# Substitutions in a minibinder against an Acinetobacter YbjN domain-containing protein

The target was a YbjN domain-containing protein from Acinetobacter.

Target sequence: MILPSNQINSQTIANALKNAFIDVIDVEDRGFSVKIEDIYFDVRVDAENERINLQLIHNIAEFSNENMFKLVIASNETNKEKTFIKSSILEYEDRIFLQIEYTIRYDKGLNMPQFVSDLRFFDRVALASIRDHFRGVV

Starting binder sequence: SREEYLRRLMRQYVRSFVHSAEDLAPYLEGGDEEDREEFEELLSQMNHYGFRFLSSSDDDGDYREAFRDFLKLEDAFFRLLEKL

A model of the two together, with the target as the first chain:
């Protein structure tokens, strides 16, 4: 099933995923959360640019210059090794957060079987990235 | 703005954490009754303070204080998990 680009919003995508028996939570105008197998992550809809951003954020360490330096290096290694995802490190309230993102364009429509496959891929690669590049770094 | 962006990310984090914690309840079924009661109390408090953060105003430091309060509960939650 392909959803036309002009029908894509948070609610239409969420409804299609529910019909595929995927757990969808906290549906809002700009997105919702899903749990596929292992992690909860957000599905954010950017209608202006006709893209969907899959997004994980993880509280990974207490802030220090040493921790920040180590985690930025690990993030760079992740970006070098893991195809299709972007990882970044940010500080908020004396904690360091890891952000992992994956972007899907739908300017020609959204193929739902492919989108579900992308959700499952993101679940696997986000978890693998944490295990492979961030575990034990701090 | 950058602050607005970070606030949206932290709202996502808080929601995801609470849901992940709720999913752990079945795995405590075989545990100590006192630990199960402590878990339920922490989860109740996390839902309460998480709601405070999610409903806090964008225009003052109230949301930062609410977030710090939530982080304290997160710390207590991980200490409980270490006992298990």

Every structure and every gain, loss or tie described here was computed rather than measured.

## Trial 1. Binder positions 15 and 64

The substitutions were R to N at position 15, in helix 1, and R to K at position 64, in helix 3. R15 had formed salt bridges with target D26 and E28, and R64 with target E93. Predicted binding was essentially unchanged, and the starting design remained the running best. N15 hydrogen-bonded to D26 and K64 kept the E93 bridge, suggesting that neither position strictly needed arginine.

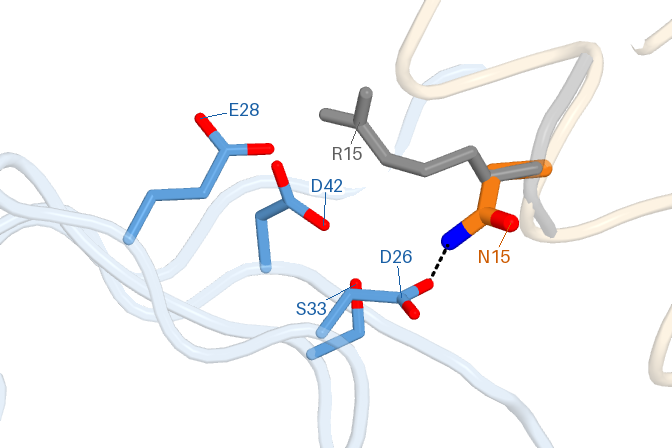
R to N at position 15 near target D26, E28, S33 and D42, with the old side chain gray, the new one orange and target residues blue. Only one of the repeated predictions is pictured each time, with dashes for its possible hydrogen bonds; the text follows the consensus of the predictions, so the two can differ.

## Trial 2. Binder positions 20 and 67

S to G at position 20 accompanied F to L at position 67. S20 had rested against target Y40, and F67 against target Y92, E93 and F97. The pair was expected to hurt. G20 only grazed Y40, L67 reached Y92 alone, and binder R64 stopped packing against E93. Either smaller residue may have left the interface underfilled.

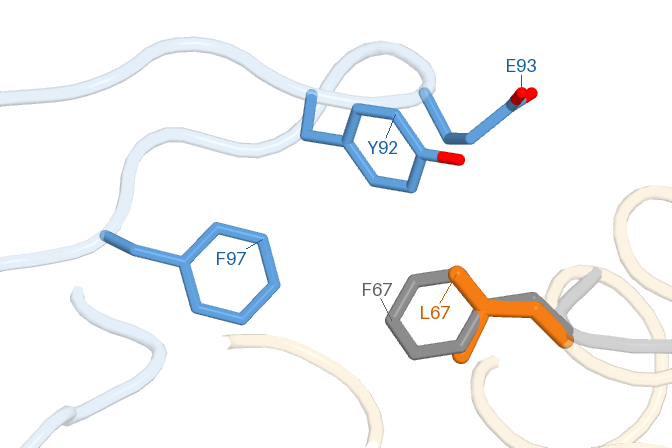
F to L at position 67, with target Y92, E93 and F97.

## Trial 3. Binder positions 6 and 64

This trial combined L to G at position 6, which had contacted target L90 and Y92, with R to E at position 64, the partner of target E93. Binding was predicted to diminish. No reliable pose emerged, but losing a hydrophobic side chain and placing like charges together were both plausible causes.

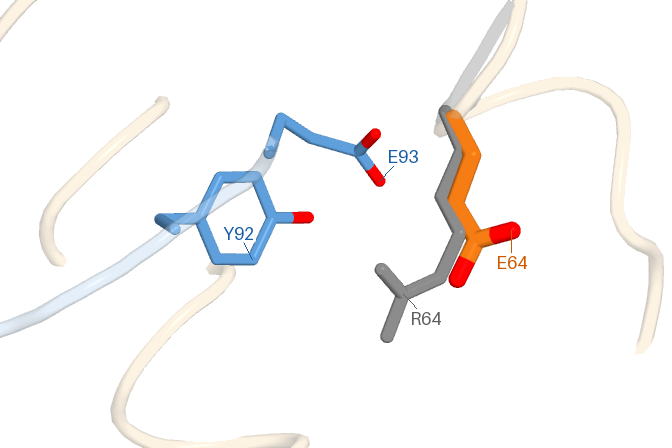
R to E at position 64, with target Y92 and E93.

## Trial 4. Binder positions 8 and 74

R to K at position 8 was paired with E to L at position 74. R8 had sat near the similarly charged target R44, while E74 had hydrogen-bonded to target N59. The variant was expected to be a far weaker binder, and its placement was uncertain. Leucine's side chain cannot make that hydrogen bond, although its share of the loss was not isolated.

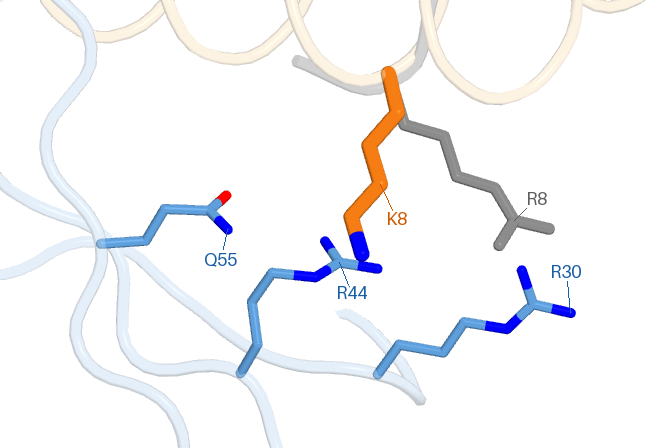
R to K at position 8, laid onto the earlier design's pose, with target R30, R44 and Q55.

## Trial 5. Binder positions 6 and 13

Helix 1 received L to F at position 6 and Y to L at position 13. L6 had touched target L90 and Y92, and Y13 had covered target I57, N59 and F97. Together they were predicted to destabilize the complex. Without a dependable pose, crowding at 6 could not be distinguished from lost aromatic packing at 13.

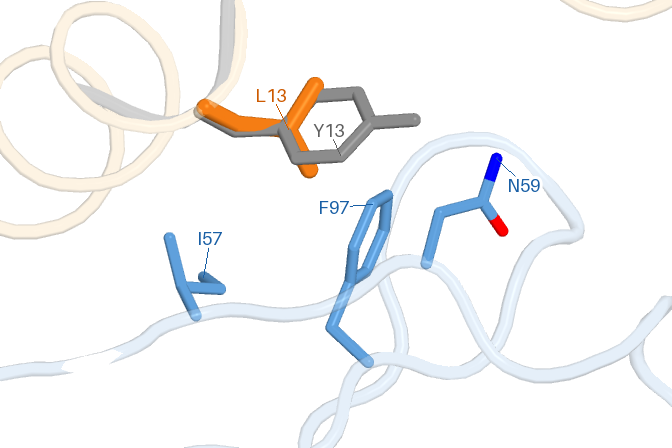
Y to L at position 13, with target I57, N59 and F97.

## Trial 6. Binder positions 3 and 9

E to R at position 3 came with L to F at position 9. E3 had only brushed target Y92, whereas L9 had packed against target I57 and Q99. The combination was expected to hurt badly. The binder could not be placed with confidence; phenylalanine may have been too bulky against the target's strands, though the charge reversal could also have mattered.

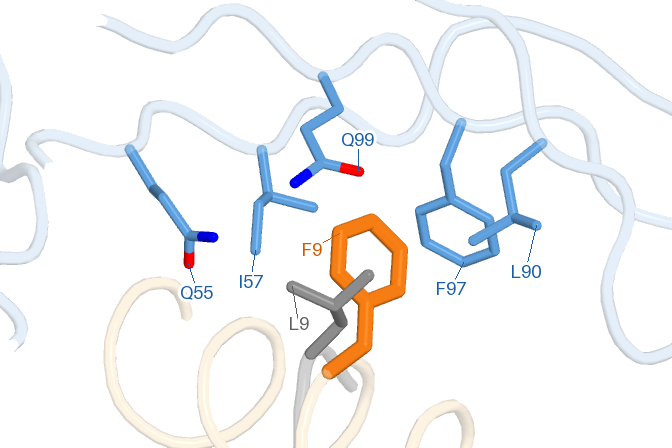
L to F at position 9, with target Q55, I57, L90, F97 and Q99.

## Trial 7. Binder positions 13 and 64

Y to M at position 13 and R to I at position 64 replaced the residues contacting target I57, N59 and F97, and target E93, respectively. Predicted binding diminished sharply, with no trustworthy pose. Removing an aromatic ring and a complementary charge together may have loosened both contacting helices.

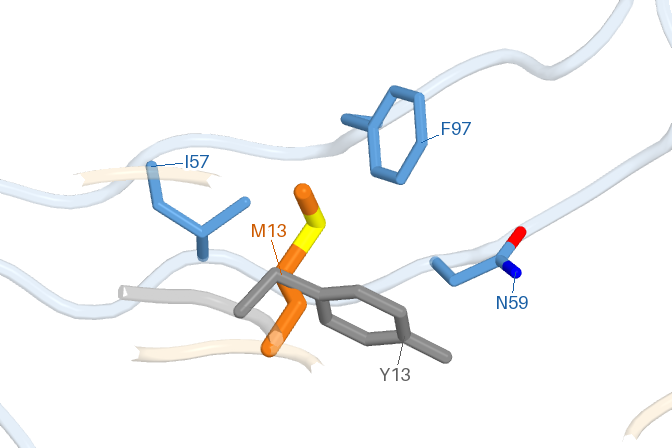
Y to M at position 13, with target I57, N59 and F97.

## Trial 8. Binder position 9

The sole substitution was L to A at position 9, where leucine had lain against target I57 and Q99. It was predicted to stabilize the complex and entered the running best. A9 still touched I57. Binder Q12 gained packing against target L56 and exchanged its hydrogen bond to the target backbone at Q55 for bonds at Y40 and I57, while binder R15 lost its D26 bridge. The smaller residue probably let helix 1 settle more comfortably on the strands.

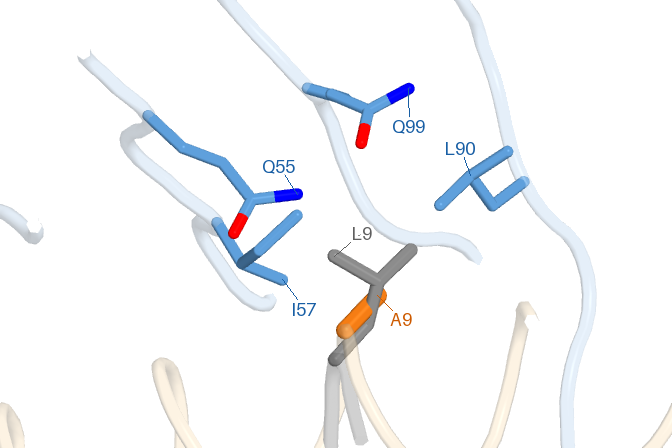
L to A at position 9, with target Q55, I57, L90 and Q99.

## Trial 9. Binder positions 19 and 78

H to R at position 19 was combined with F to R at position 78. H19 had contacted target I25 and Y40 and hydrogen-bonded to target D26; F78 had no consistent target contact. The pair was predicted to boost binding, and both were carried forward. R19 kept the packing and formed a salt bridge with D26, while R78 merely skimmed target N59. The new charge pair was a likely, though unproven, explanation.

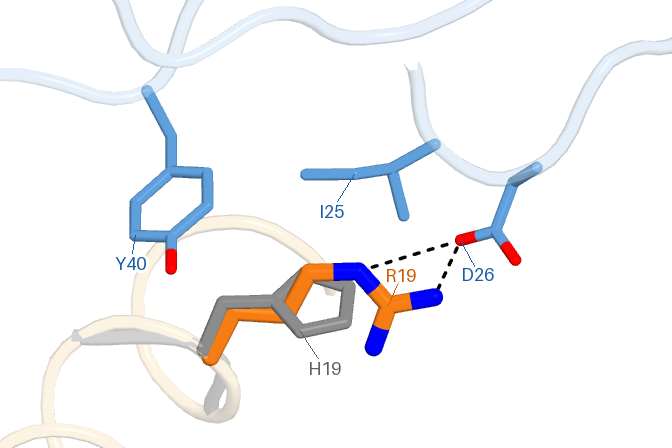
H to R at position 19, with target I25, D26 and Y40.

## Trial 10. Binder position 5

This trial introduced Y to W at position 5, whose tyrosine had hydrogen-bonded to target Q99. A weaker binder was expected, so the running best stood. W5 leaned on target L90 instead, and that hydrophobic contact apparently did not repay the lost bond.

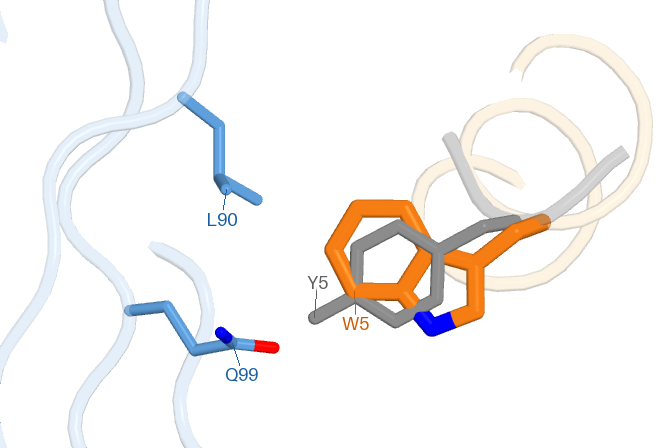
Y to W at position 5, with target L90 and Q99.

## Trial 11. Binder position 6

L to M at position 6 altered the side chain resting on target L90 and Y92. The effect on binding was predicted to be neutral, and leucine was retained. M6 touched the same residues, presumably because its flexible hydrophobic chain could fill a similar space.

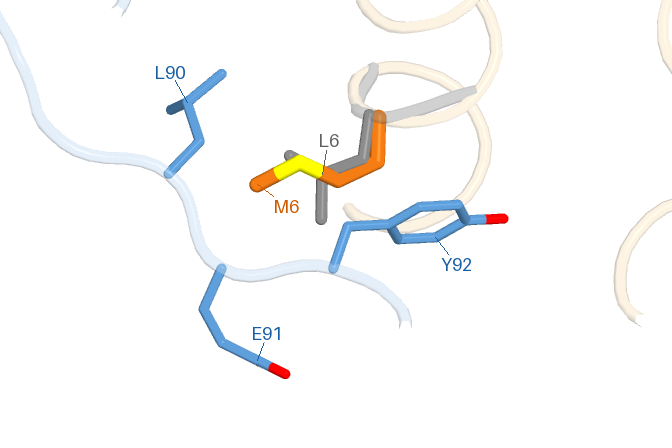
L to M at position 6, with target L90, E91 and Y92.

## Trial 12. Binder positions 19 and 67

R to H at position 19 was joined by F to L at position 67. R19 had contacted target I25, Y40 and D26, and F67 target Y92, E93 and F97. The variant was predicted to destabilize the complex greatly. H19 made a hydrogen bond to D26 in place of the salt bridge, L67 touched only Y92, and binder E3 lost its hold on Y92. Scattered new contacts, including binder L71 against F97, apparently failed to offset these losses.

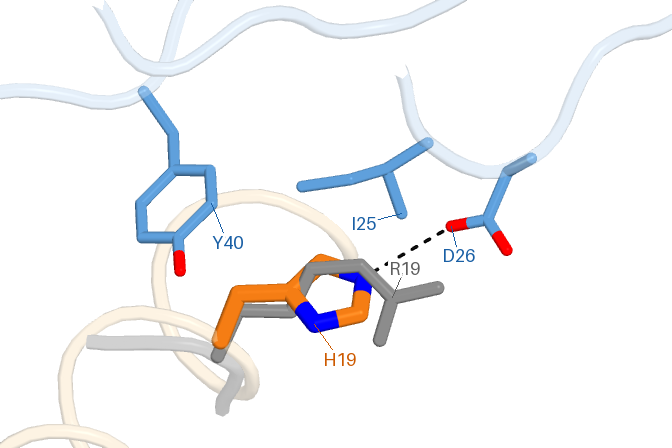
R to H at position 19, with target I25, D26 and Y40.

## Trial 13. Binder position 6

The substitution was L to I at position 6, the contact with target L90 and Y92. It was expected to hurt. I6 kept both partners, but binder E3 lost its hydrogen bond and packing with Y92, and binder R8 approached the positive target R44. Branching close to the backbone, absent from leucine and methionine, may have shifted the helix.

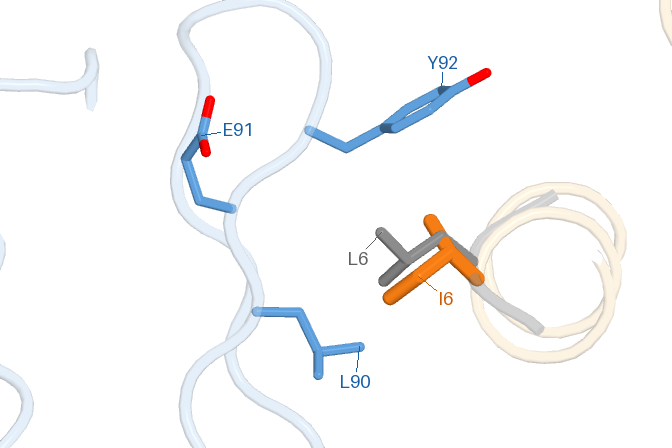
L to I at position 6, with target L90, E91 and Y92.

## Trial 14. Binder positions 63 and 64

Helix 3 received Y to L at position 63 and R to H at position 64. Y63 had lightly touched target Y92, and R64 had paired with target E93. Binding was predicted to diminish. L63 made no lasting contact, H64 offered E93 a hydrogen bond instead of a salt bridge, and binder E3 again left Y92. The loss of charge may have contributed, since lysine had been tolerated at 64.

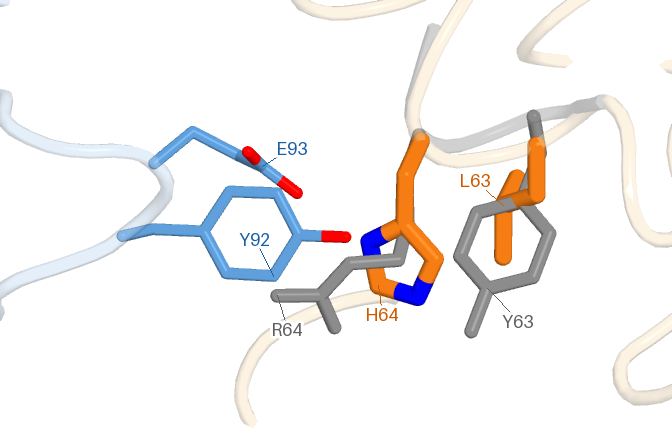
Y to L at position 63 and R to H at position 64, with target Y92 and E93.

## Trial 15. Binder positions 3 and 10

E to D at position 3 accompanied M to E at position 10. In the running best, E3 had hydrogen-bonded to target Y92, and M10 had packed against target Y92 and F97. A much weaker binder was expected, and no convincing pose was found. Burying a charge against aromatic rings was probably costly, and the shorter D3 may also have missed Y92.

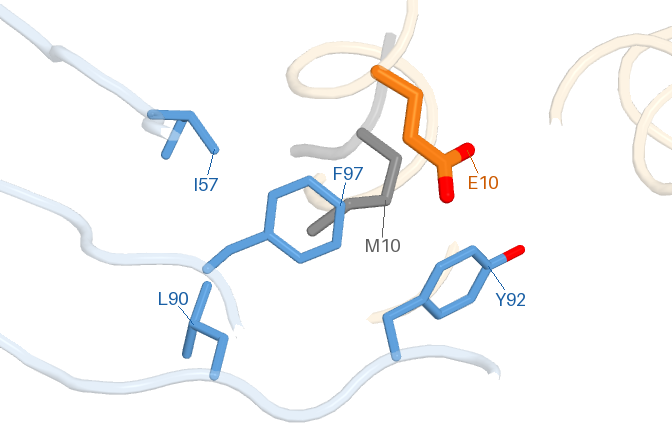
M to E at position 10, with target I57, L90, Y92 and F97.

## Trial 16. Binder positions 12 and 15

Q to I at position 12 was paired with R to K at position 15. Q12 had touched target D42 and I57 and hydrogen-bonded to the I57 backbone; R15 had bridged to target E28. The pair was expected to help and joined the running best. I12 packed across target D42, Q55, L56 and I57, K15 only grazed D42, and binder R19 gained a hydrogen bond to target S33. Broader packing plausibly outweighed the lost polar contacts, although neither substitution was tried alone.

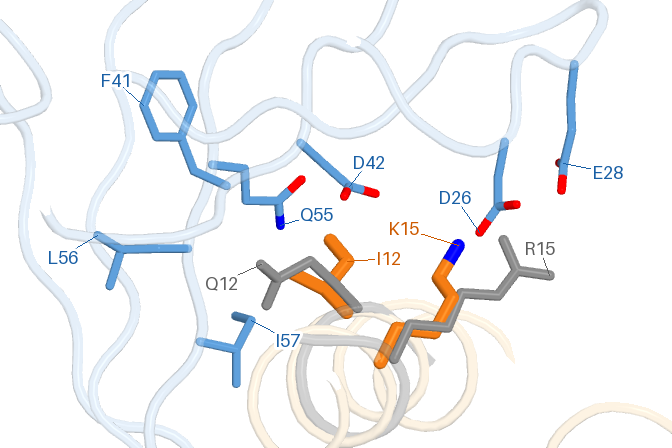
Q to I at position 12 and R to K at position 15, with target D26, E28, F41, D42, Q55, L56 and I57.

## The resulting design and the target's preferences

The best design overall carried A9, I12, K15, R19 and R78. It had a confidently modelled interface and was predicted to bind far more strongly than the starting design.

Final binder sequence: SREEYLRRAMRIYVKSFVRSAEDLAPYLEGGDEEDREEFEELLSQMNHYGFRFLSSSDDDGDYREAFRDFLKLEDAFRRLLEKL

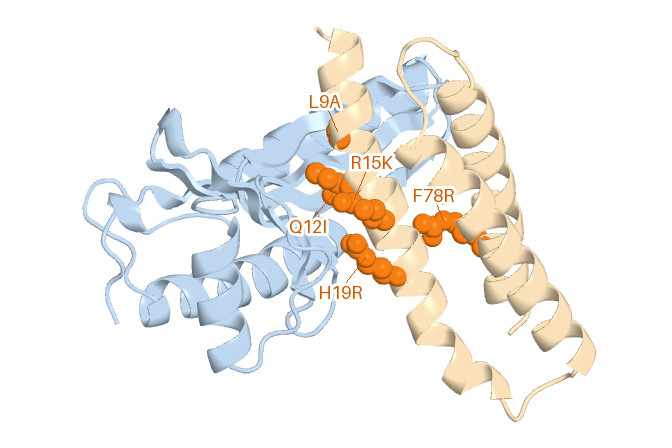
The final complex, with the target pale blue, the binder pale orange and side chains that differ from the start as orange spheres.

The predictions favored a close-fitting, largely hydrophobic face against target I57, L90, Y92 and F97. On the binder, this meant leucine or methionine at 6, a small alanine at 9, methionine at 10, isoleucine at 12 and aromatic rings at 13 and 67. Among these, only positions 6 and 9 were tested singly.

Around that face, the favored designs matched polar partners: binder Y5 with target Q99, R19 with D26, E74 with N59, and a positive residue at 64 near E93. Salt bridges from binder D23 to target K35 and from binder R68 to target E93 persisted but were never varied.

The predictions argued directly against tryptophan at binder position 5 and isoleucine at 6. Paired substitutions also cautioned against extra bulk at 9, an acid at 10, loss of the rings at 13 or 67, removal of the positive charge at 19 or 64, and a nonpolar residue at 74.